Designing a nanobody against an HMA domain

The target is an HMA (heavy-metal-associated) domain-containing protein from the Microgenomates group, and the sequence used may be just one domain of it.

Target sequence: MITKQIFKIEGMHCTSCSLLIEGDLEDLNGVLNAQANYVRSECLVEFDDEQLNTEVIIGTVAQIGYKLQPLT

Starting nanobody: QVQLQESGGGLVQAGGSLRLSCAASGTDDSKAIWGWYRQAPGKQREWVAGIFHRGFILYADFVKGRFTISRDNAKNTVFLQMNSLKPEDTAVYYCNRIDRYREPGDNPWGKGTQVTVSS

Predicted complex (target, then binder):
Amino acid sequence: MITKQIFKIEGMHCTSCSLLIEGDLEDLNGVLNAQANYVRSECLVEFDDEQLNTEVIIGTVAQIGYKLQPLT
Amino acid sequence: QVQLQESGGGLVQAGGSLRLSCAASGTDDSKAIWGWYRQAPGKQREWVAGIFHRGFILYADFVKGRFTISRDNAKNTVFLQMNSLKPEDTAVYYCNRIDRYREPGDNPWGKGTQVTVSS
């Protein structure tokens, strides 16, 4: 099932950081789209919840230094 | 096709330890993300721990320092050292692997290994 999840981003202090987040997430098998918004400090991820989960998404972004917290 | 095989499960008394292994075949890509999951009867599968391609490690809150994930990239194997086991840790444990640049297809799951913790 395709799920849309919005995350709050902590630690994002530059606009180029959103491109790194989007790129790393979109490289994952099972992620369809990732949109990081610097001004809102939010990331929207569309993913197949049969292929991966929010813990993998959170860890991928944490690996590059940013913390995601699910908003809804 | 990538295949995963878990091993190391068994019956152990509370407070005991087990070491799980999961070996991958059909791939030589070291850029994968490894995960351990568990599923108790009548419950949804839940994430336990993950190790990411650059070595970052993340654990579920219930682990509380009792489990350690590690990997051997040369052997395409991930491990889960489980200490201070509790009856609530009883479940079938699965490994999972997510490649970053693979051809389209489902991320592989292992067949699972039973862990039973008696009180």
């Amino acid at each position: 099932m395709i799920t849309k999840q919005i995350f709050k981003i902590e630690g994002m202090h530059c606009t180029s950081c959103s491109l790194l987040i989007e790129g790393d997430l979109e490289d994952l098998n099972g992620v369809l789209n990732a949109q990081a918004n610097y001004v809102r400090s939010e990331c929207l991820v569309e993913f197949d919840d049969e292929q991966l989960n929010t813990e993998v998404i959170i860890g991928t972004v944490a690996q590059i230094g940013y913390k995601l917290q699910p908003l809804t | 096709q990538v295949q995963l095989q878990e091993s190391g499960g068994g019956l152990v008394q509370a407070g005991g330890s087990l070491r799980l292994s999961c070996a991958a075949s059909g791939t030589d890509d070291s850029k994968a993300i490894w995960g351990w999951y568990r599923q108790a009867p009548g419950k949804q599968r839940e994430w336990v721990a993950g190790i990411f391609h650059r070595g970052f490690i993340l654990y579920a809150d219930f682990v509380k320092g009792r489990f350690t994930i590690s990997r051997d990239n040369a052997k395409n194997t991930v491990f889960l050292q489980m200490n201070s086991l509790k009856p609530e840790d009883t479940a079938v444990y699965y490994c999972n692997r997510i490649d970053r640049y693979r051809e389209p297809g489902d991320n592989p799951w292992g067949k699972g290994t039973q862990v039973t913790v008696s009180s």

The site combines target helix residues, including Asp24, Asp27, Glu55, Val56, Gly59, Thr60, Ala62 and Gln63, with loop residues such as Leu28, Asn29 and Gln51. Numbering is sequential along each chain and follows no antibody scheme. Nothing here is measured: every structure and every effect on binding is a model's prediction.

Each trial makes replacements in the binder and is compared with the working design, the best one so far.

1. Problem: In CDR3, Ile98 packs on target Val56 and Tyr101 on target Asp27. What does Ile98→Val/Tyr101→Phe do? Solution: Predicted binding is stronger, and both replacements are kept. The two contacts survive, Phe101 adds a backbone-to-backbone hydrogen bond with Asp27, and binder Ile33 now reaches Val56. Slightly smaller side chains may let the loop settle closer.

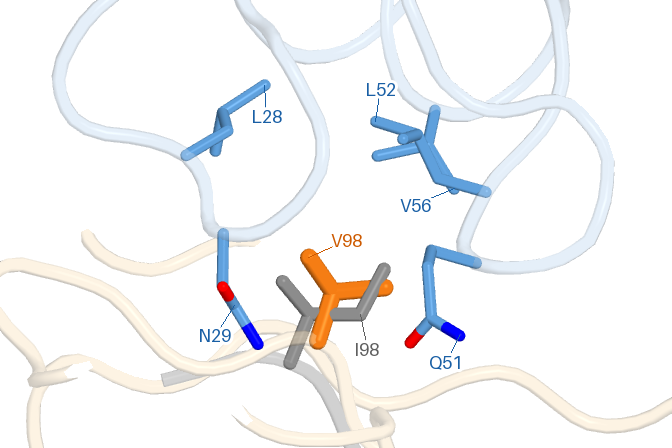
Ile98→Val near target Leu28 and Val56, with the old side chain gray, the new one orange and target residues blue. Dashes in these pictures mark polar contacts in a single prediction; a bond that most other predictions lack is treated as absent in the text.

2. Problem: Arg54 in CDR2 contacts target Gln63 and forms a salt bridge with Asp24. Val98 rests on target Val56, and Asn107 in CDR3 hydrogen-bonds to target Asn29 and Gln51. How does Arg54→Asn/Val98→Lys/Asn107→Gln fare? Solution: It is predicted to destabilize the complex severely, and no reliable pose emerges. Removing a salt bridge, putting charge against a nonpolar patch and lengthening a well-placed amide could each contribute.

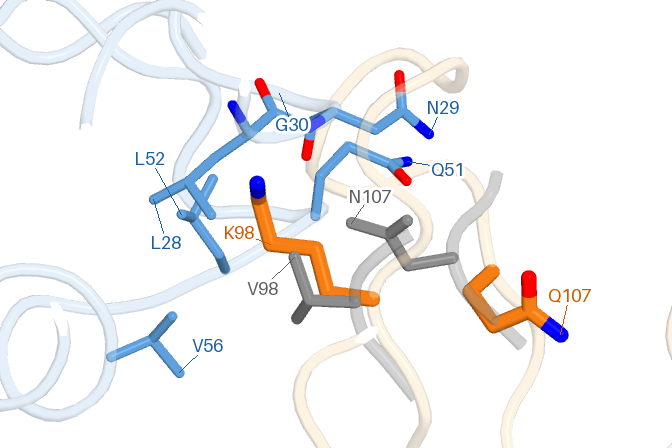
Val98→Lys and Asn107→Gln, overlaid on the earlier pose, near target Asn29, Gln51 and Val56.

3. Problem: His53 in CDR2 hydrogen-bonds to target Gln63. What follows from His53→Asn alone? Solution: The replacement is computed to be favorable and joins the working design. The hydrogen bond persists, so the contacts do not explain the gain, though a compact amide may fit more easily than a ring.

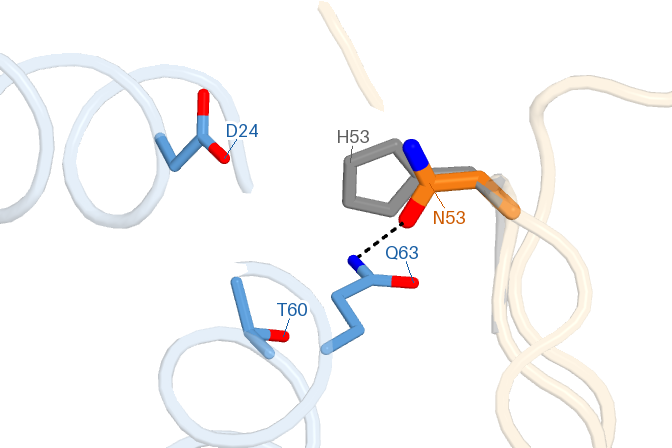
His53→Asn with target Asp24, Thr60 and Gln63.

4. Problem: Ile33 in CDR1 and Val98 both touch target Val56, while Phe52 in CDR2 covers target Val56, Gly59 and Thr60. What is the effect of Ile33→Pro/Phe52→Tyr/Val98→Asp? Solution: It is predicted to be highly damaging, leaving the binder's placement uncertain. All three alter the nonpolar cover over Val56, and burying a carboxylate there would probably be costly.

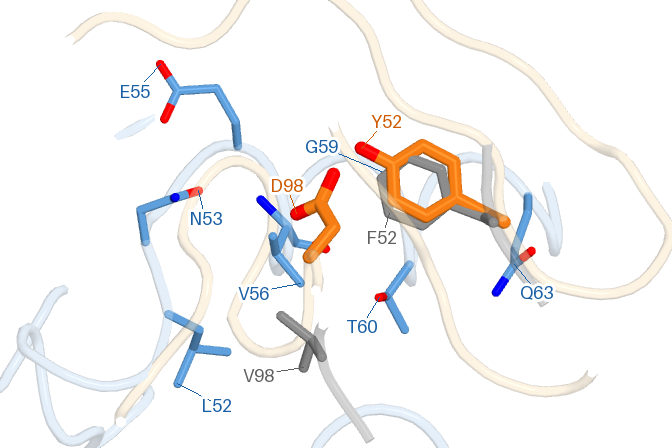
Phe52→Tyr and Val98→Asp, superimposed on the earlier pose, near target Val56, Gly59 and Thr60.

5. Problem: Arg102 in CDR3 only grazes target Glu26, Asp27 and Asn29. Does Arg102→Lys matter? Solution: Predicted binding is essentially unchanged, and Arg102 stays. Lysine also just skims the surface, as might be expected when one positive side chain replaces another at the interface's edge.

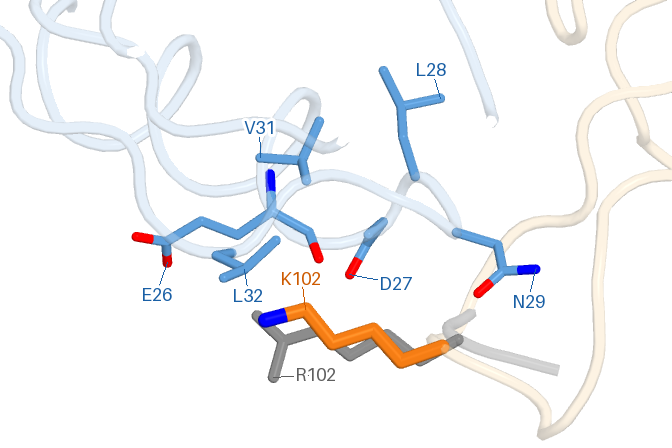
Arg102→Lys beside target Glu26, Asp27 and Asn29.

6. Problem: Asp99 in CDR3 pairs its backbone with that of target Asn29. Phe101 does likewise with target Asp27 and also packs on it. What comes of Asp99→Glu/Phe101→Lys? Solution: The pair is predicted to stabilize the complex and is carried forward. Both backbone bonds remain, and Lys101 adds hydrogen bonds to the backbone of target Glu26 and Val31. Lys101, Ile33 and Val98 now pack on target Leu28. These gains plausibly outweigh the loss of binder Arg100's salt bridge to Asp27.

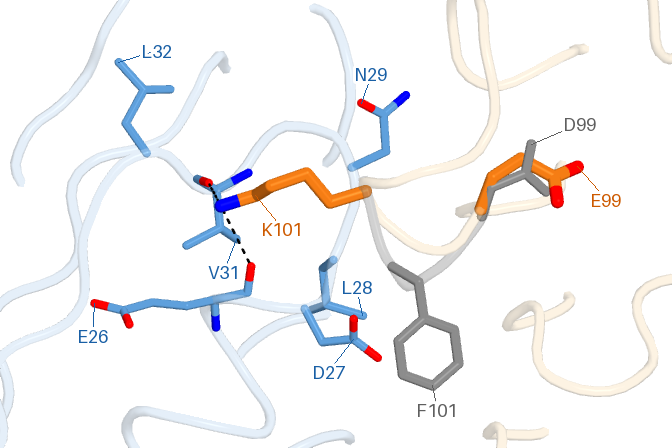
Asp99→Glu and Phe101→Lys near target Glu26, Asp27, Leu28, Asn29 and Val31.

7. Problem: Phe56 in CDR2 lies across target Gly59, Ala62 and Gln63. Glu99 holds the backbone of target Asn29, and Asp106 in CDR3 hydrogen-bonds to target Gln51. What about Phe56→Thr/Glu99→Thr/Asp106→Tyr? Solution: Predicted binding is much weaker. Thr56 retains only Gln63, and Tyr106 hardly meets Gln51. Thr99 gains a hydrogen bond to Asn29, but binder Asn107 loses part of its hold on that residue. The cost may come from both loops.

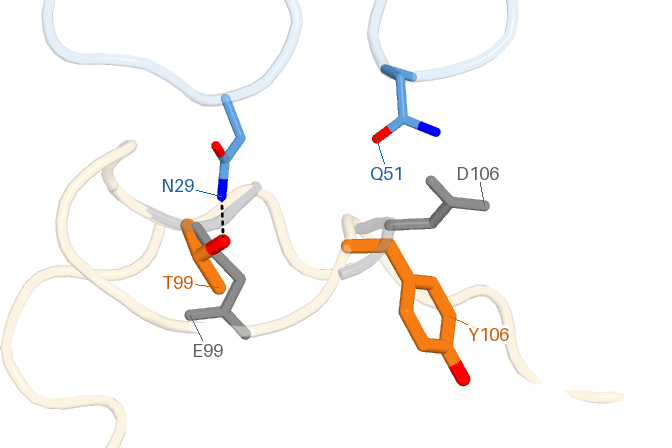
Glu99→Thr and Asp106→Tyr with target Asn29 and Gln51.

8. Problem: Phe56 packs on the target helix, and Asn107 hydrogen-bonds to target Asn29 and Gln51. How does Phe56→Leu/Asn107→Phe compare? Solution: It is computed to be strongly unfavorable. Leu56 misses target Gly59, Phe107 makes only glancing contact, and binder Gly105 and Asp106 lose their hydrogen bonds, although Arg100 regains its salt bridge. A phenyl ring cannot supply an amide's hydrogen bonds, which likely loosens this stretch of CDR3.

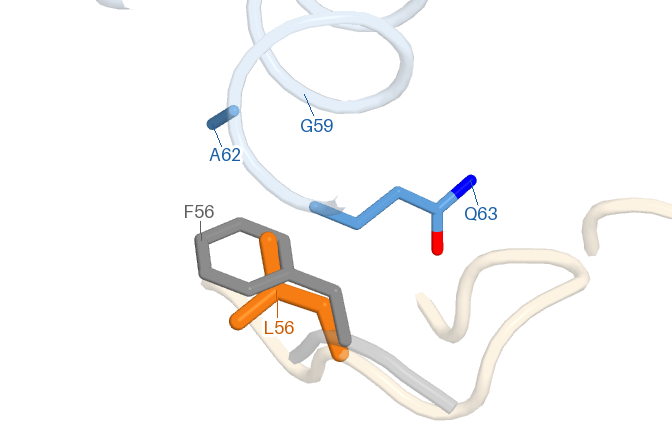
Phe56→Leu against target Gly59, Ala62 and Gln63.

9. Problem: Glu99 bonds to the backbone of target Asn29, Arg100 packs on target Asp27, and Asp106 hydrogen-bonds to target Gln51. What results from Glu99→Leu/Arg100→Leu/Asp106→Gly? Solution: The set is predicted to improve binding, and all three enter the working design. Leu99 keeps the backbone bond, and binder Glu103 gains one to Asn29. Yet Leu100 and Gly106 scarcely touch the target, Ile33 and Val98 stop packing on target Leu28, and Lys101 loses its bond to target Glu26. The contacts do not account for the gain; shedding net negative charge near an acidic surface is one possibility.

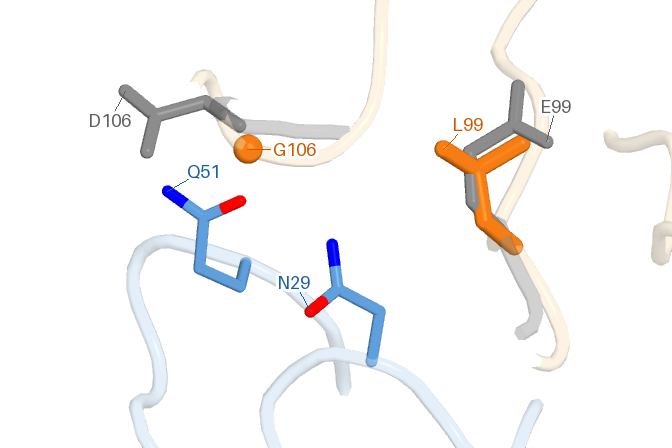
Glu99→Leu and Asp106→Gly near target Asn29 and Gln51.

10. Problem: Gly55 in CDR2 brushes target Gln63, and Phe56 spans target Gly59, Ala62 and Gln63. What does Gly55→Met/Phe56→Ile bring? Solution: It is predicted to impair binding greatly. Met55 adds no real contact, Ile56 packs only on Gln63, and binder Leu58 leaves target Glu55. Small gains elsewhere apparently cannot make up for the ring's coverage, and losing glycine may also strain the turn.

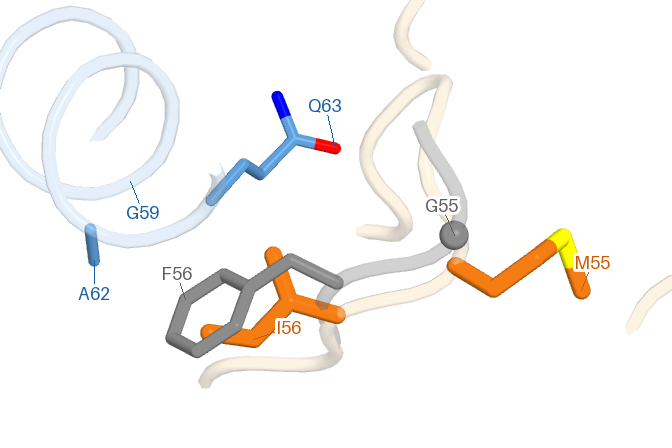
Gly55→Met and Phe56→Ile with target Gly59, Ala62 and Gln63.

11. Problem: Phe52 and Phe56 together cover the target helix from Val56 to Gln63. What happens with Phe52→Pro/Phe56→Tyr? Solution: Predicted binding falls sharply, with no dependable pose. Proline removes a ring and constrains the backbone, which could suffice, so tyrosine's own effect remains unknown.

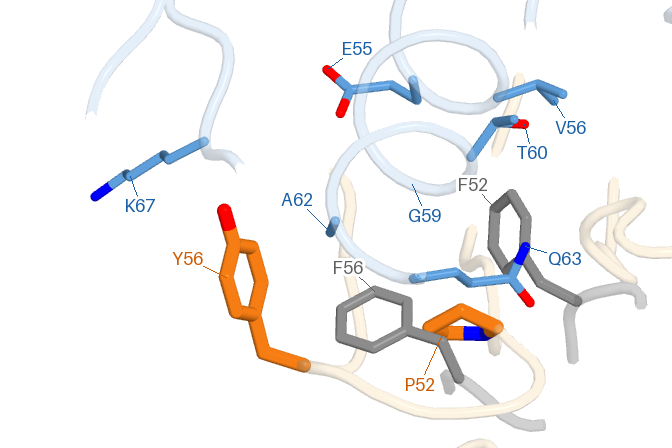
Phe52→Pro and Phe56→Tyr, placed on the earlier pose, near target Val56, Gly59, Thr60, Ala62 and Gln63.

12. Problem: Phe52 packs on target Val56, Gly59 and Thr60, and the backbone of Glu103 in CDR3 bonds to target Asn29. How does Phe52→Thr/Glu103→Thr perform? Solution: It is predicted to destabilize the complex substantially. Thr52 hydrogen-bonds to target Gln63 but gives up Val56 and Thr60, while Thr103 has no lasting contact. Binder Arg54 loses its salt bridge, and Phe56 loses Gly59, suggesting that the ring at 52 helps position its neighbors.

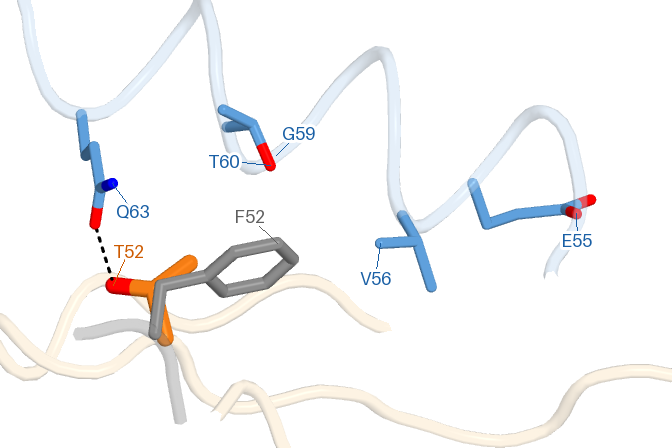
Phe52→Thr with target Val56, Gly59, Thr60 and Gln63.

13. Problem: Starting from those same contacts, what does Phe52→Ser/Glu103→Asn do? Solution: This pair is computed to be very unfavorable, and its pose cannot be trusted. Serine probably leaves the helix face uncovered, although position 103 may share the blame.

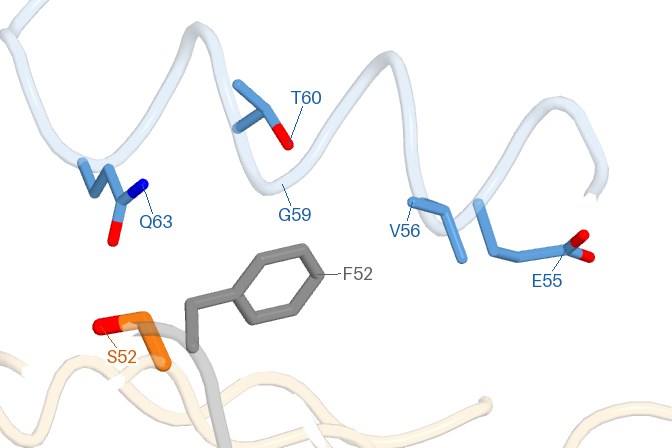
Phe52→Ser, laid over the earlier pose, near target Val56, Gly59 and Thr60.

14. Problem: Leu58 in CDR2 packs on target Glu55, and Leu99 pairs with the backbone of target Asn29. What is the outcome of Leu58→Tyr/Leu99→Ile? Solution: Predicted binding is weaker. Tyr58 adds packing on target Ile58 and Ile99 on Asn29, but binder Glu103 loses its backbone bond to Asn29. That bond may be worth more than the extra packing.

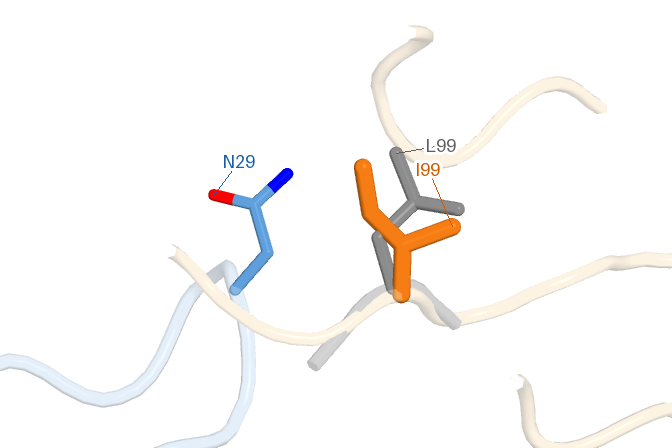
Leu99→Ile beside target Asn29.

15. Problem: Leu99 bonds to target Asn29 through its backbone. What does Leu99→Phe change? Solution: It is predicted to be tolerated, with no clear gain, so Leu99 remains. The backbone bond persists, as with every residue tried here, which suggests that it needs no particular side chain.

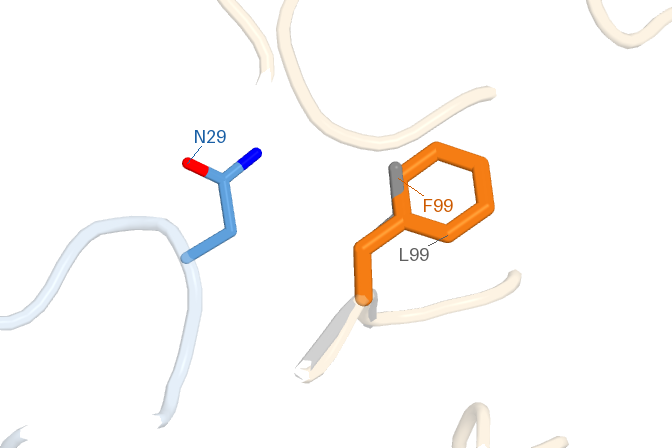
Leu99→Phe beside target Asn29.

16. Problem: Ile33 lightly touches target Leu28, Val56 and Thr60. Leu58 packs on target Glu55, and Gly106 grazes target Asn29 and Gln51. How does Ile33→Leu/Leu58→Pro/Gly106→Glu fare? Solution: It is predicted to be severely damaging, and no convincing pose is found. Proline may distort the strand leaving CDR2, and glutamate restores negative charge, but their effects cannot be separated from that of Leu33.

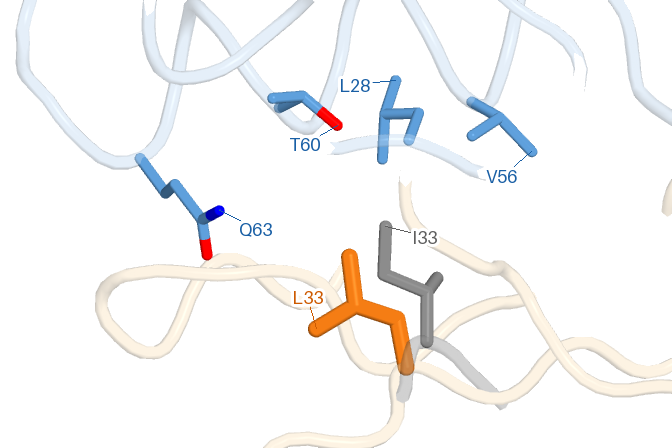
Ile33→Leu, overlaid on the earlier pose, near target Leu28, Val56 and Thr60.

The best design is the one from trial 9, carrying His53→Asn/Ile98→Val/Asp99→Leu/Arg100→Leu/Tyr101→Lys/Asp106→Gly relative to the start. Its predicted binding is far stronger than the starting nanobody's, and its interface is modelled with confidence.

Final sequence: QVQLQESGGGLVQAGGSLRLSCAASGTDDSKAIWGWYRQAPGKQREWVAGIFNRGFILYADFVKGRFTISRDNAKNTVFLQMNSLKPEDTAVYYCNRVLLKREPGGNPWGKGTQVTVSS

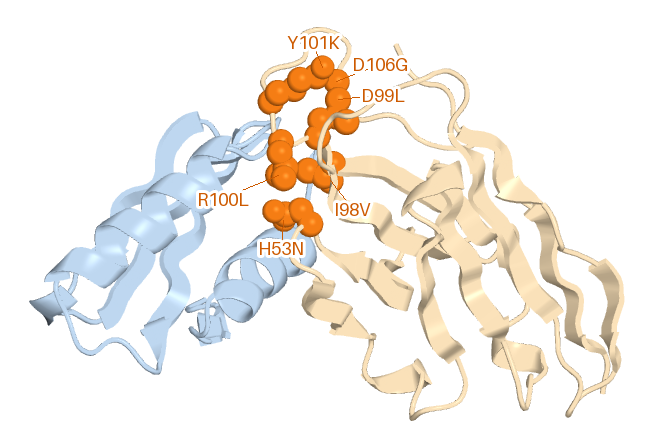
The final complex, with the target pale blue, the binder pale orange and side chains that differ from the start as orange spheres.

Against this target, the predictions favor nonpolar cover on the helix running from Glu55 to Gln63. Binder Phe52 and Phe56 supply flat rings over the small Gly59 and Ala62, while Val98, Leu58 and framework Trp47 cover target Val56 and Glu55. Polar groups surround this patch: binder Asn53 bonds to Gln63, Arg54 pairs with Asp24, and framework Tyr37 bonds to target Asn53.

Along the target's loops, they favor a small amide at binder position 107 for Asn29 and Gln51, plus backbone hydrogen bonds from positions 99, 101 and 103. Lysine suits 101, position 99 accepts leucine or phenylalanine, and 102 takes either arginine or lysine.

The changes to avoid are replacing either CDR2 phenylalanine, especially with something smaller, putting charge at 98, enlarging Asn107, and introducing proline at 33, 52 or 58. Each accompanies a large predicted loss, though always alongside other replacements, so the individual costs remain inferences.